Let's begin with a tryptophan. It sits on a helix of our target, a DUF6578 domain-containing protein from Nocardiopsis, and faces the CDR3 loop of a 118-residue nanobody.

Here is the target: MRTGTAKGTAVVWVESLRLQCCGDPFSVGAQVEWYLLPAEPGDRAWLGEILDRRTLAGITHRQEHHAGSQEPEAVAGTVRRIRVVRCRYAEVRGSAQRALRPVPESTELAEASHVHGWESSAEGAQVVGYLVDLETAD

And here is the starting nanobody: EVQLVESGGGLVQPGRSLTLSCAASGFILDLYSFGWYRQAPGKQRELVAAIAGDYSNIADSVKGRFTISRDNAKNSIYLQMNSLRPEDTALYYCAAVDARHPGFLSYWGQGTQVTVSS

Predicted starting complex, target first:
Amino acid sequence: MRTGTAKGTAVVWVESLRLQCCGDPFSVGAQVEWYLLPAEPGDRAWLGEILDRRTLAGITHRQEHHAGSQEPEAVAGTVRRIRVVRCRYAEVRGSAQRALRPVPESTELAEASHVHGWESSAEGAQVVGYLVDLETAD
Amino acid sequence: EVQLVESGGGLVQPGRSLTLSCAASGFILDLYSFGWYRQAPGKQRELVAAIAGDYSNIADSVKGRFTISRDNAKNSIYLQMNSLRPEDTALYYCAAVDARHPGFLSYWGQGTQVTVSS
Repeated sequence: MRTGTAKGTAVVWVESLRLQCCGDPFSVGAQVEWYLLPAEPGDRAWLGEILDRRTLAGITHRQEHHAGSQEPEAVAGTVRRIRVVRCRYAEVRGSAQRALRPVPESTELAEASHVHGWESSAEGAQVVGYLVDLETAD
Repeated sequence: EVQLVESGGGLVQPGRSLTLSCAASGFILDLYSFGWYRQAPGKQRELVAAIAGDYSNIADSVKGRFTISRDNAKNSIYLQMNSLRPEDTALYYCAAVDARHPGFLSYWGQGTQVTVSS
């Protein structure tokens, strides 16, 4: 435990396939211990393809489920808000292999109190990930 | 050049089993997350199983009946489907997503039909 660390907040990107394969369900109000990495310019670049500028600017971290050779410290915190991010997908023309890309104008954010990574599609929009407001412990 | 080809679908009676295969030619399996999706007529496509590296998970609706695995030597992803029910009838797709940048590009096979009827 870090002595003297001030209480803080993080807005964490949680990628859907990683939650589906590797993460545990979580709820607003739950205590979690997550491996967090700072959101890098590369993360922000592709997230900017599907999120508006205001939402993107608020993102501080991404969640990592595997502590492998990377060494992020686990961060204890309380989940304060969950937004489910959905997009429709469209085919990339001219590809020899069927390839799909998210349609940026189709992005929808919806509040949720509990997520498990397997939320239903809504009118063809599939879950891409989650934005989680995390209140970090001191 | 990469390619995903599903196989193993068919018509089966309720209670029986099928194994679906996804041949992932040209992929380095450790660099991608893979999912099995299904879509029944008039329904939205849903994810039923996911695998990334040594980690995997199964949708609650089929947990205990379906399992997912991979075989690096055969460069293939498998969906084992046991205790099949009529509601499992759907077109099943294999999909691959770059593990670092999932929002850019996903690759999909043509699908393999599974029909469960008495």

Every structure and outcome here is a computed prediction, with no measured affinity behind it. Numbering is sequential along each chain, and each candidate is compared with the incumbent, the best design so far.

We start in CDR1 with S33I, where the serine rests against the target's Leu17. Once this change is introduced, the nanobody is predicted to bind more tightly. Isoleucine keeps that contact, and its greasier side chain probably suits a leucine better. Over in CDR3, His101 now meets target Asp43, and the Gly103 backbone hydrogen-bonds to target Glu15 and Tyr89. We carry S33I forward.

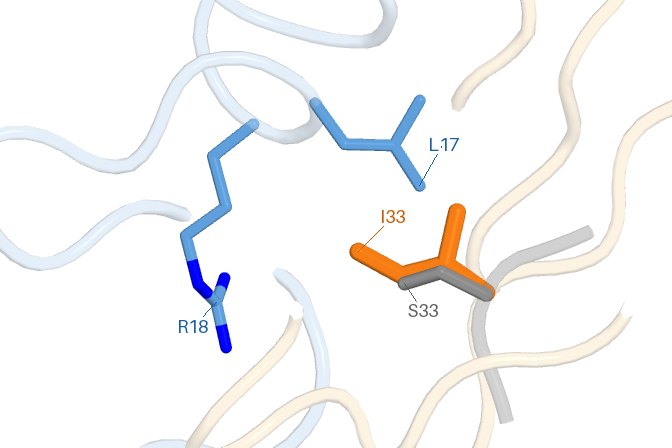
S33I beside Leu17 and Arg18, with the old side chain gray, the new one orange and target residues blue. Each close-up shows one of several predicted models, with close polar atoms joined by dashes; only those that persist from model to model count as bonds in the text.

Next is F104G, removing a CDR3 ring that lies against target Trp46, our tryptophan, and Arg101. This candidate matches the incumbent in predicted binding. Glycine only grazes the target, while the binder's Ser106 adds a hydrogen bond to the backbone of target Leu100. The ring seems dispensable, but a tie leaves the incumbent in place.

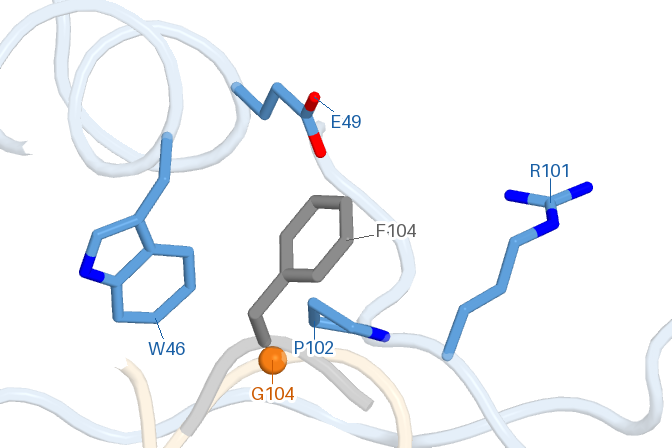
F104G with target Trp46, Glu49, Arg101 and Pro102.

F104I replaces the same ring with a branched side chain. The modelled interface is likely worse than the incumbent's. Isoleucine touches target Trp46 but not Arg101, and the binder's Gly103 loses its bond to target Glu15. Since glycine is tolerated, the trouble may be branching close to the loop's backbone.

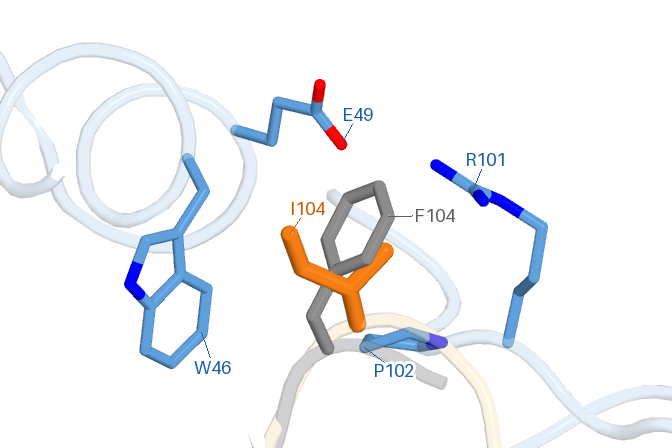
F104I with target Trp46, Glu49, Arg101 and Pro102.

P102Q changes a CDR3 proline that leans on target Glu15. What it does to predicted binding is essentially nothing. Glutamine turns to target Trp46, and the binder's Phe104 reaches target Trp13, Leu47 and Ile50. Meanwhile, the loop loses both Gly103 hydrogen bonds and its contact with target Asp43, so gains and losses may cancel. Proline stays.

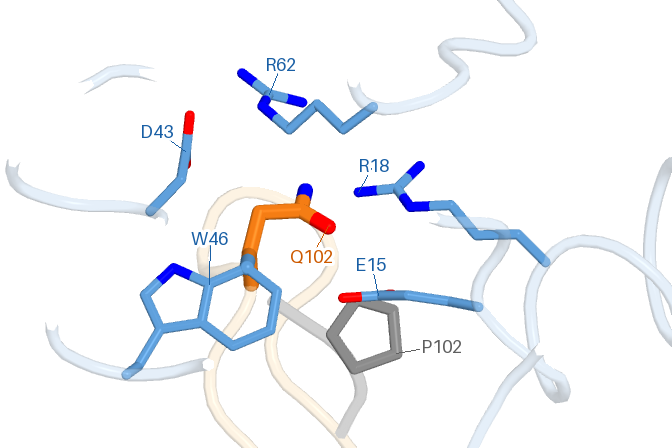
P102Q, with the old binder laid onto the new pose, near target Glu15, Asp43 and Trp46.

Now F104E puts a charge where phenylalanine meets target Trp46 and Arg101. With this change, computed binding comes out stronger than the incumbent's. Glutamate still lies against Trp46, but also near the target's Glu49, which should repel it. A polar tip might be more comfortable here, though the contacts don't explain the gain. F104E joins S33I.

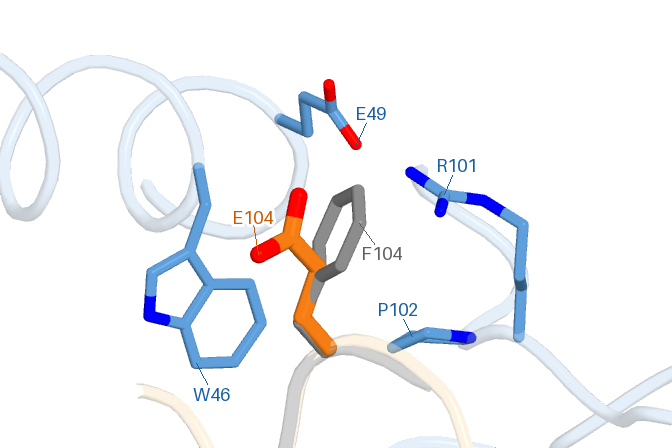
F104E with target Trp46, Glu49, Arg101 and Pro102.

In CDR2, N57S shortens an asparagine that hydrogen-bonds to the backbone of target Gln20 and touches Cys21 and Trp118. Against the incumbent, it likely ties on predicted binding. Serine gives up Trp118 but keeps Cys21 and the hydrogen bond, which may be all this position needs. We keep asparagine.

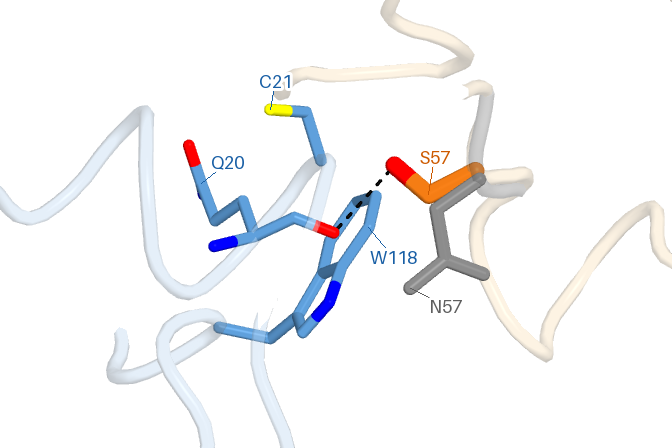
N57S with target Gln20, Cys21 and Trp118.

Consider a pair, Y55G and H101R. The CDR2 tyrosine touches target Cys22, while the CDR3 histidine touches target Gly42 and Trp46 and hydrogen-bonds to Asp43. Once both changes are in, the nanobody becomes a tighter binder in the prediction. Arginine keeps the histidine's neighbors and forms a salt bridge with Asp43. Glycine makes little contact, but next door the binder's Asp54 gains a salt bridge with target Arg18. Better charge pairing plausibly helps, though we can't divide the credit. Both changes go forward.

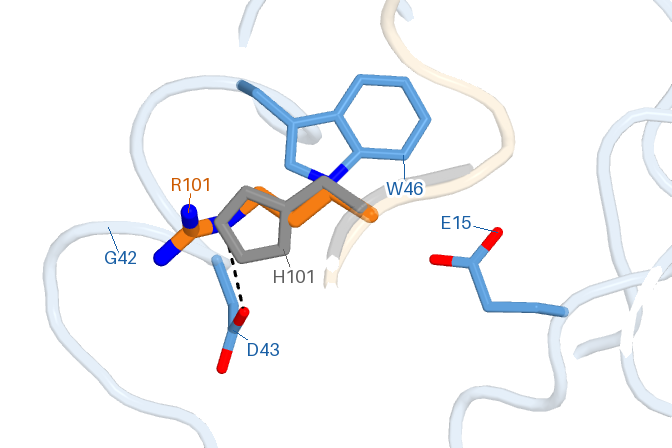
H101R with target Glu15, Gly42, Asp43 and Trp46.

I58V comes with G103F. The CDR2 isoleucine just brushes target Trp118, and the glycine makes those backbone bonds to target Glu15 and Tyr89. This candidate is predicted to underperform the incumbent by a wide margin. Valine remains peripheral. Phenylalanine reaches target Trp13, Trp46, Leu47 and Ile50, but the Glu15 bond disappears, as does the salt bridge to target Asp43. The ring may be displacing the loop, although neither change is tested alone. We take neither.

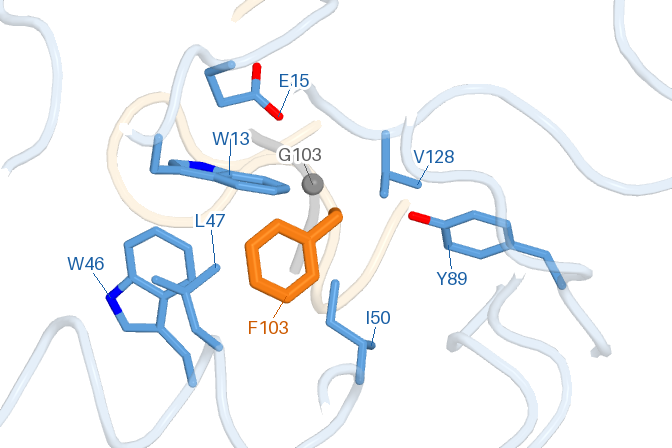
G103F with target Trp13, Glu15, Trp46, Leu47, Ile50 and Tyr89.

I58Y puts a ring at that same position on the fringe of target Trp118. The modelled interface is likely equal to the incumbent's. Tyrosine hardly engages Trp118 either, suggesting that this side chain contributes little. Isoleucine stays.

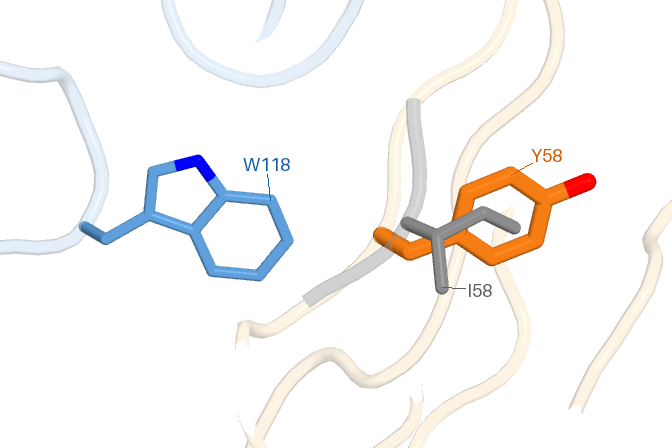
I58Y beside target Trp118.

Back in CDR1, I33M changes a residue that now touches target Leu17, Arg18 and Cys21. Its effect on expected binding is negligible. Methionine keeps all three contacts, so either hydrophobic side chain seems to serve. A new salt bridge from binder Arg100 to target Asp43 brings no evident advantage, and the incumbent stands.

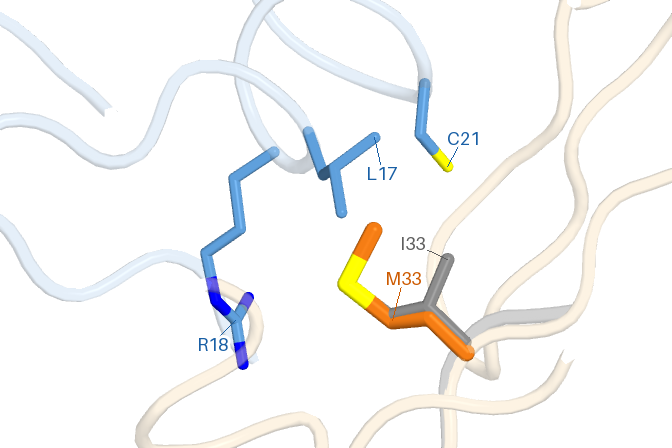
I33M with target Leu17, Arg18 and Cys21.

Now take I51M with L105V. The CDR2 isoleucine skims target Cys21, and the CDR3 leucine rests on target Arg101. With this pair, predicted binding comes out far weaker than the incumbent's. Methionine finds no lasting contact, and valine still touches Arg101. The contacts don't explain so large a drop, and we set both changes aside.

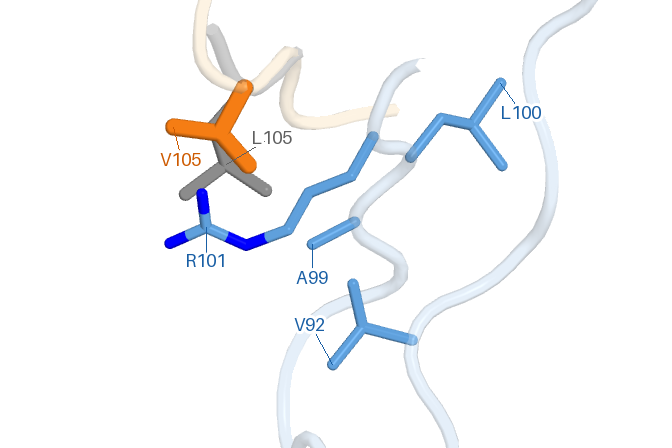
L105V with target Val92, Ala99, Leu100 and Arg101.

G53S and I58Y both fall in CDR2, where the glycine has no steady partner and the isoleucine grazes target Trp118. Against the incumbent, the pair likely loses heavily on predicted binding. Neither new residue adds a firm contact, and binder Arg101 loses its hold on target Gly42 and Asp43. Remember that I58Y alone ties, which points to G53S, by itself or in combination. Perhaps the loop needs a backbone shape that glycine adopts more easily. Neither is kept.

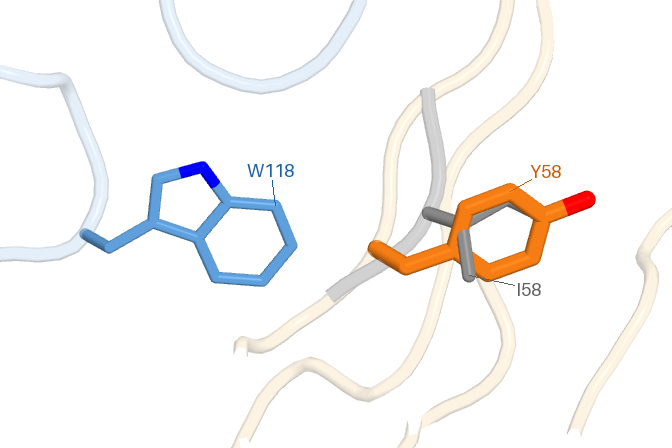
I58Y, from the paired candidate, beside target Trp118.

A50Y and L105Y introduce two tyrosines, replacing a CDR2 alanine against target Cys21 and the leucine against target Arg101. Once they are introduced, the nanobody is predicted to bind much more weakly. The binder's Tyr50 adds target Leu17 and Gln20, and its Tyr105 adds target Val92. But its Ile33 loses Leu17, and its Gly103 loses the bond to target Glu15. The added bulk may crowd out better interactions, and we keep the incumbent.

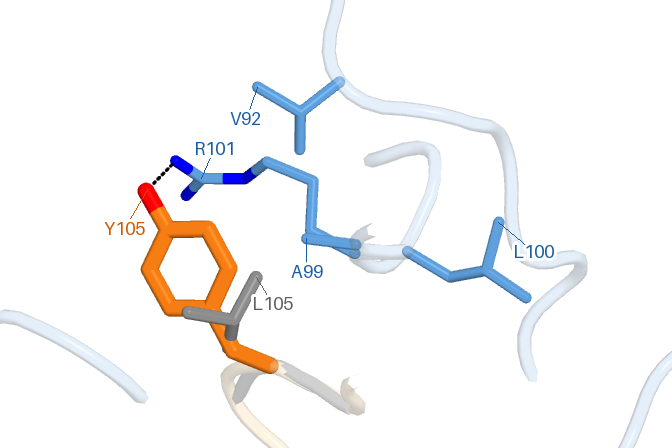
L105Y with target Val92, Ala99, Leu100 and Arg101.

G55I is paired with S106F. The glycine lightly touches target Cys21 and Cys22, and the CDR3 serine bonds backbone to backbone with target Leu100. This candidate falls far short of the incumbent in computed binding. Isoleucine settles on Cys22, while phenylalanine keeps the backbone bond and reaches target Leu17 and Tyr89. However, the salt bridges to target Arg18 and Asp43 both vanish, which probably outweighs the new packing. Neither change goes forward.

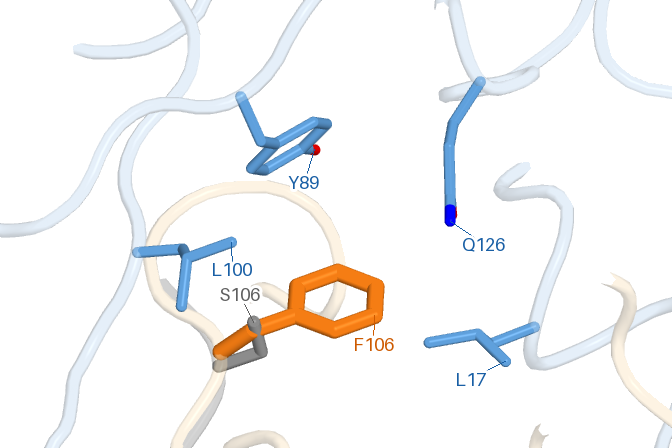
S106F with target Leu17, Tyr89, Leu100 and Gln126.

E104M and L105W change CDR3 neighbors that touch target Trp46 and Arg101, respectively. The modelled interface is likely far worse than the incumbent's. Methionine scarcely reaches Trp46, while tryptophan spreads across target Val92, Ala99, Leu100 and Arg101. Framework Leu4 also loses its backbone bond to target Gln97. The large ring may disturb the fit along this strand, but we can't separate the two changes, and both are dropped.

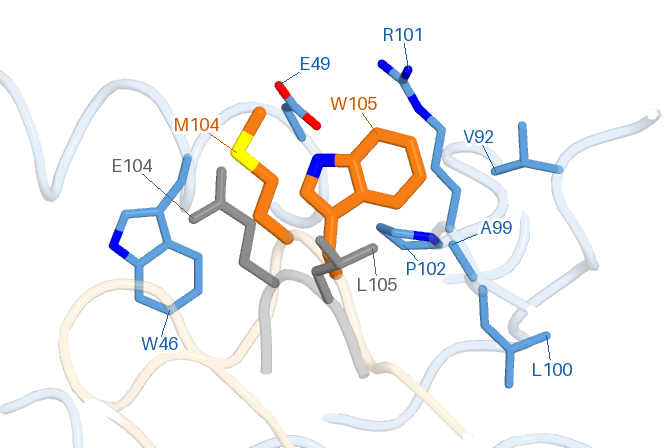
E104M and L105W with target Trp46, Glu49, Val92, Ala99, Leu100 and Arg101.

So the best design in the series carries S33I, Y55G, H101R and F104E. It ranks far above the start in predicted binding, with a confidently modelled interface.

Here is its sequence: EVQLVESGGGLVQPGRSLTLSCAASGFILDLYIFGWYRQAPGKQRELVAAIAGDGSNIADSVKGRFTISRDNAKNSIYLQMNSLRPEDTALYYCAAVDARRPGELSYWGQGTQVTVSS

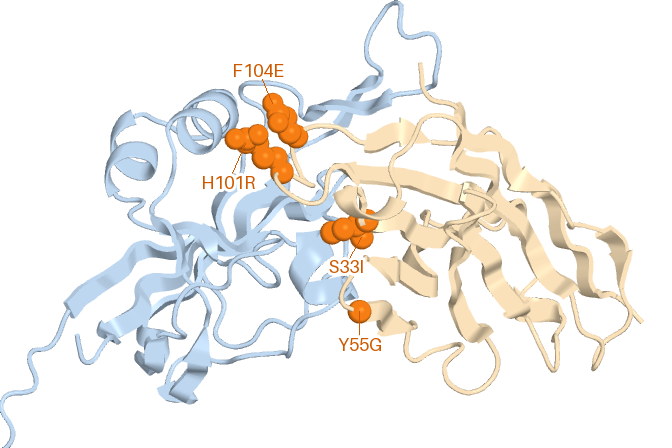
The whole final complex, with the target pale blue, the binder pale orange and side chains that differ from the start as orange spheres.

What does this target want from a binder? The predictions favor a base of backbone hydrogen bonds: binder Ser106 and Trp108 along target Gln97 to Leu100, and binder Gly103 to target Glu15 and Tyr89. Around the target's Leu17 and Cys21, they favor a hydrophobic side chain at binder position 33 and accept asparagine or serine at 57. They also favor complementary charges, with binder Asp54 facing Arg18 and binder Arg101 facing Asp43, in a design with glycine at 55. Beside the target's Trp46, glutamate fares best of the residues tried at binder position 104.

As for what to avoid, the predictions argue against isoleucine at 104. They also lean toward leaving the binder's Ala50, Ile51, Gly53, Gly103, Leu105 and Ser106 alone, although that evidence comes from paired changes. Above all, they discourage extra bulk that buys packing at the cost of hydrogen bonds and salt bridges.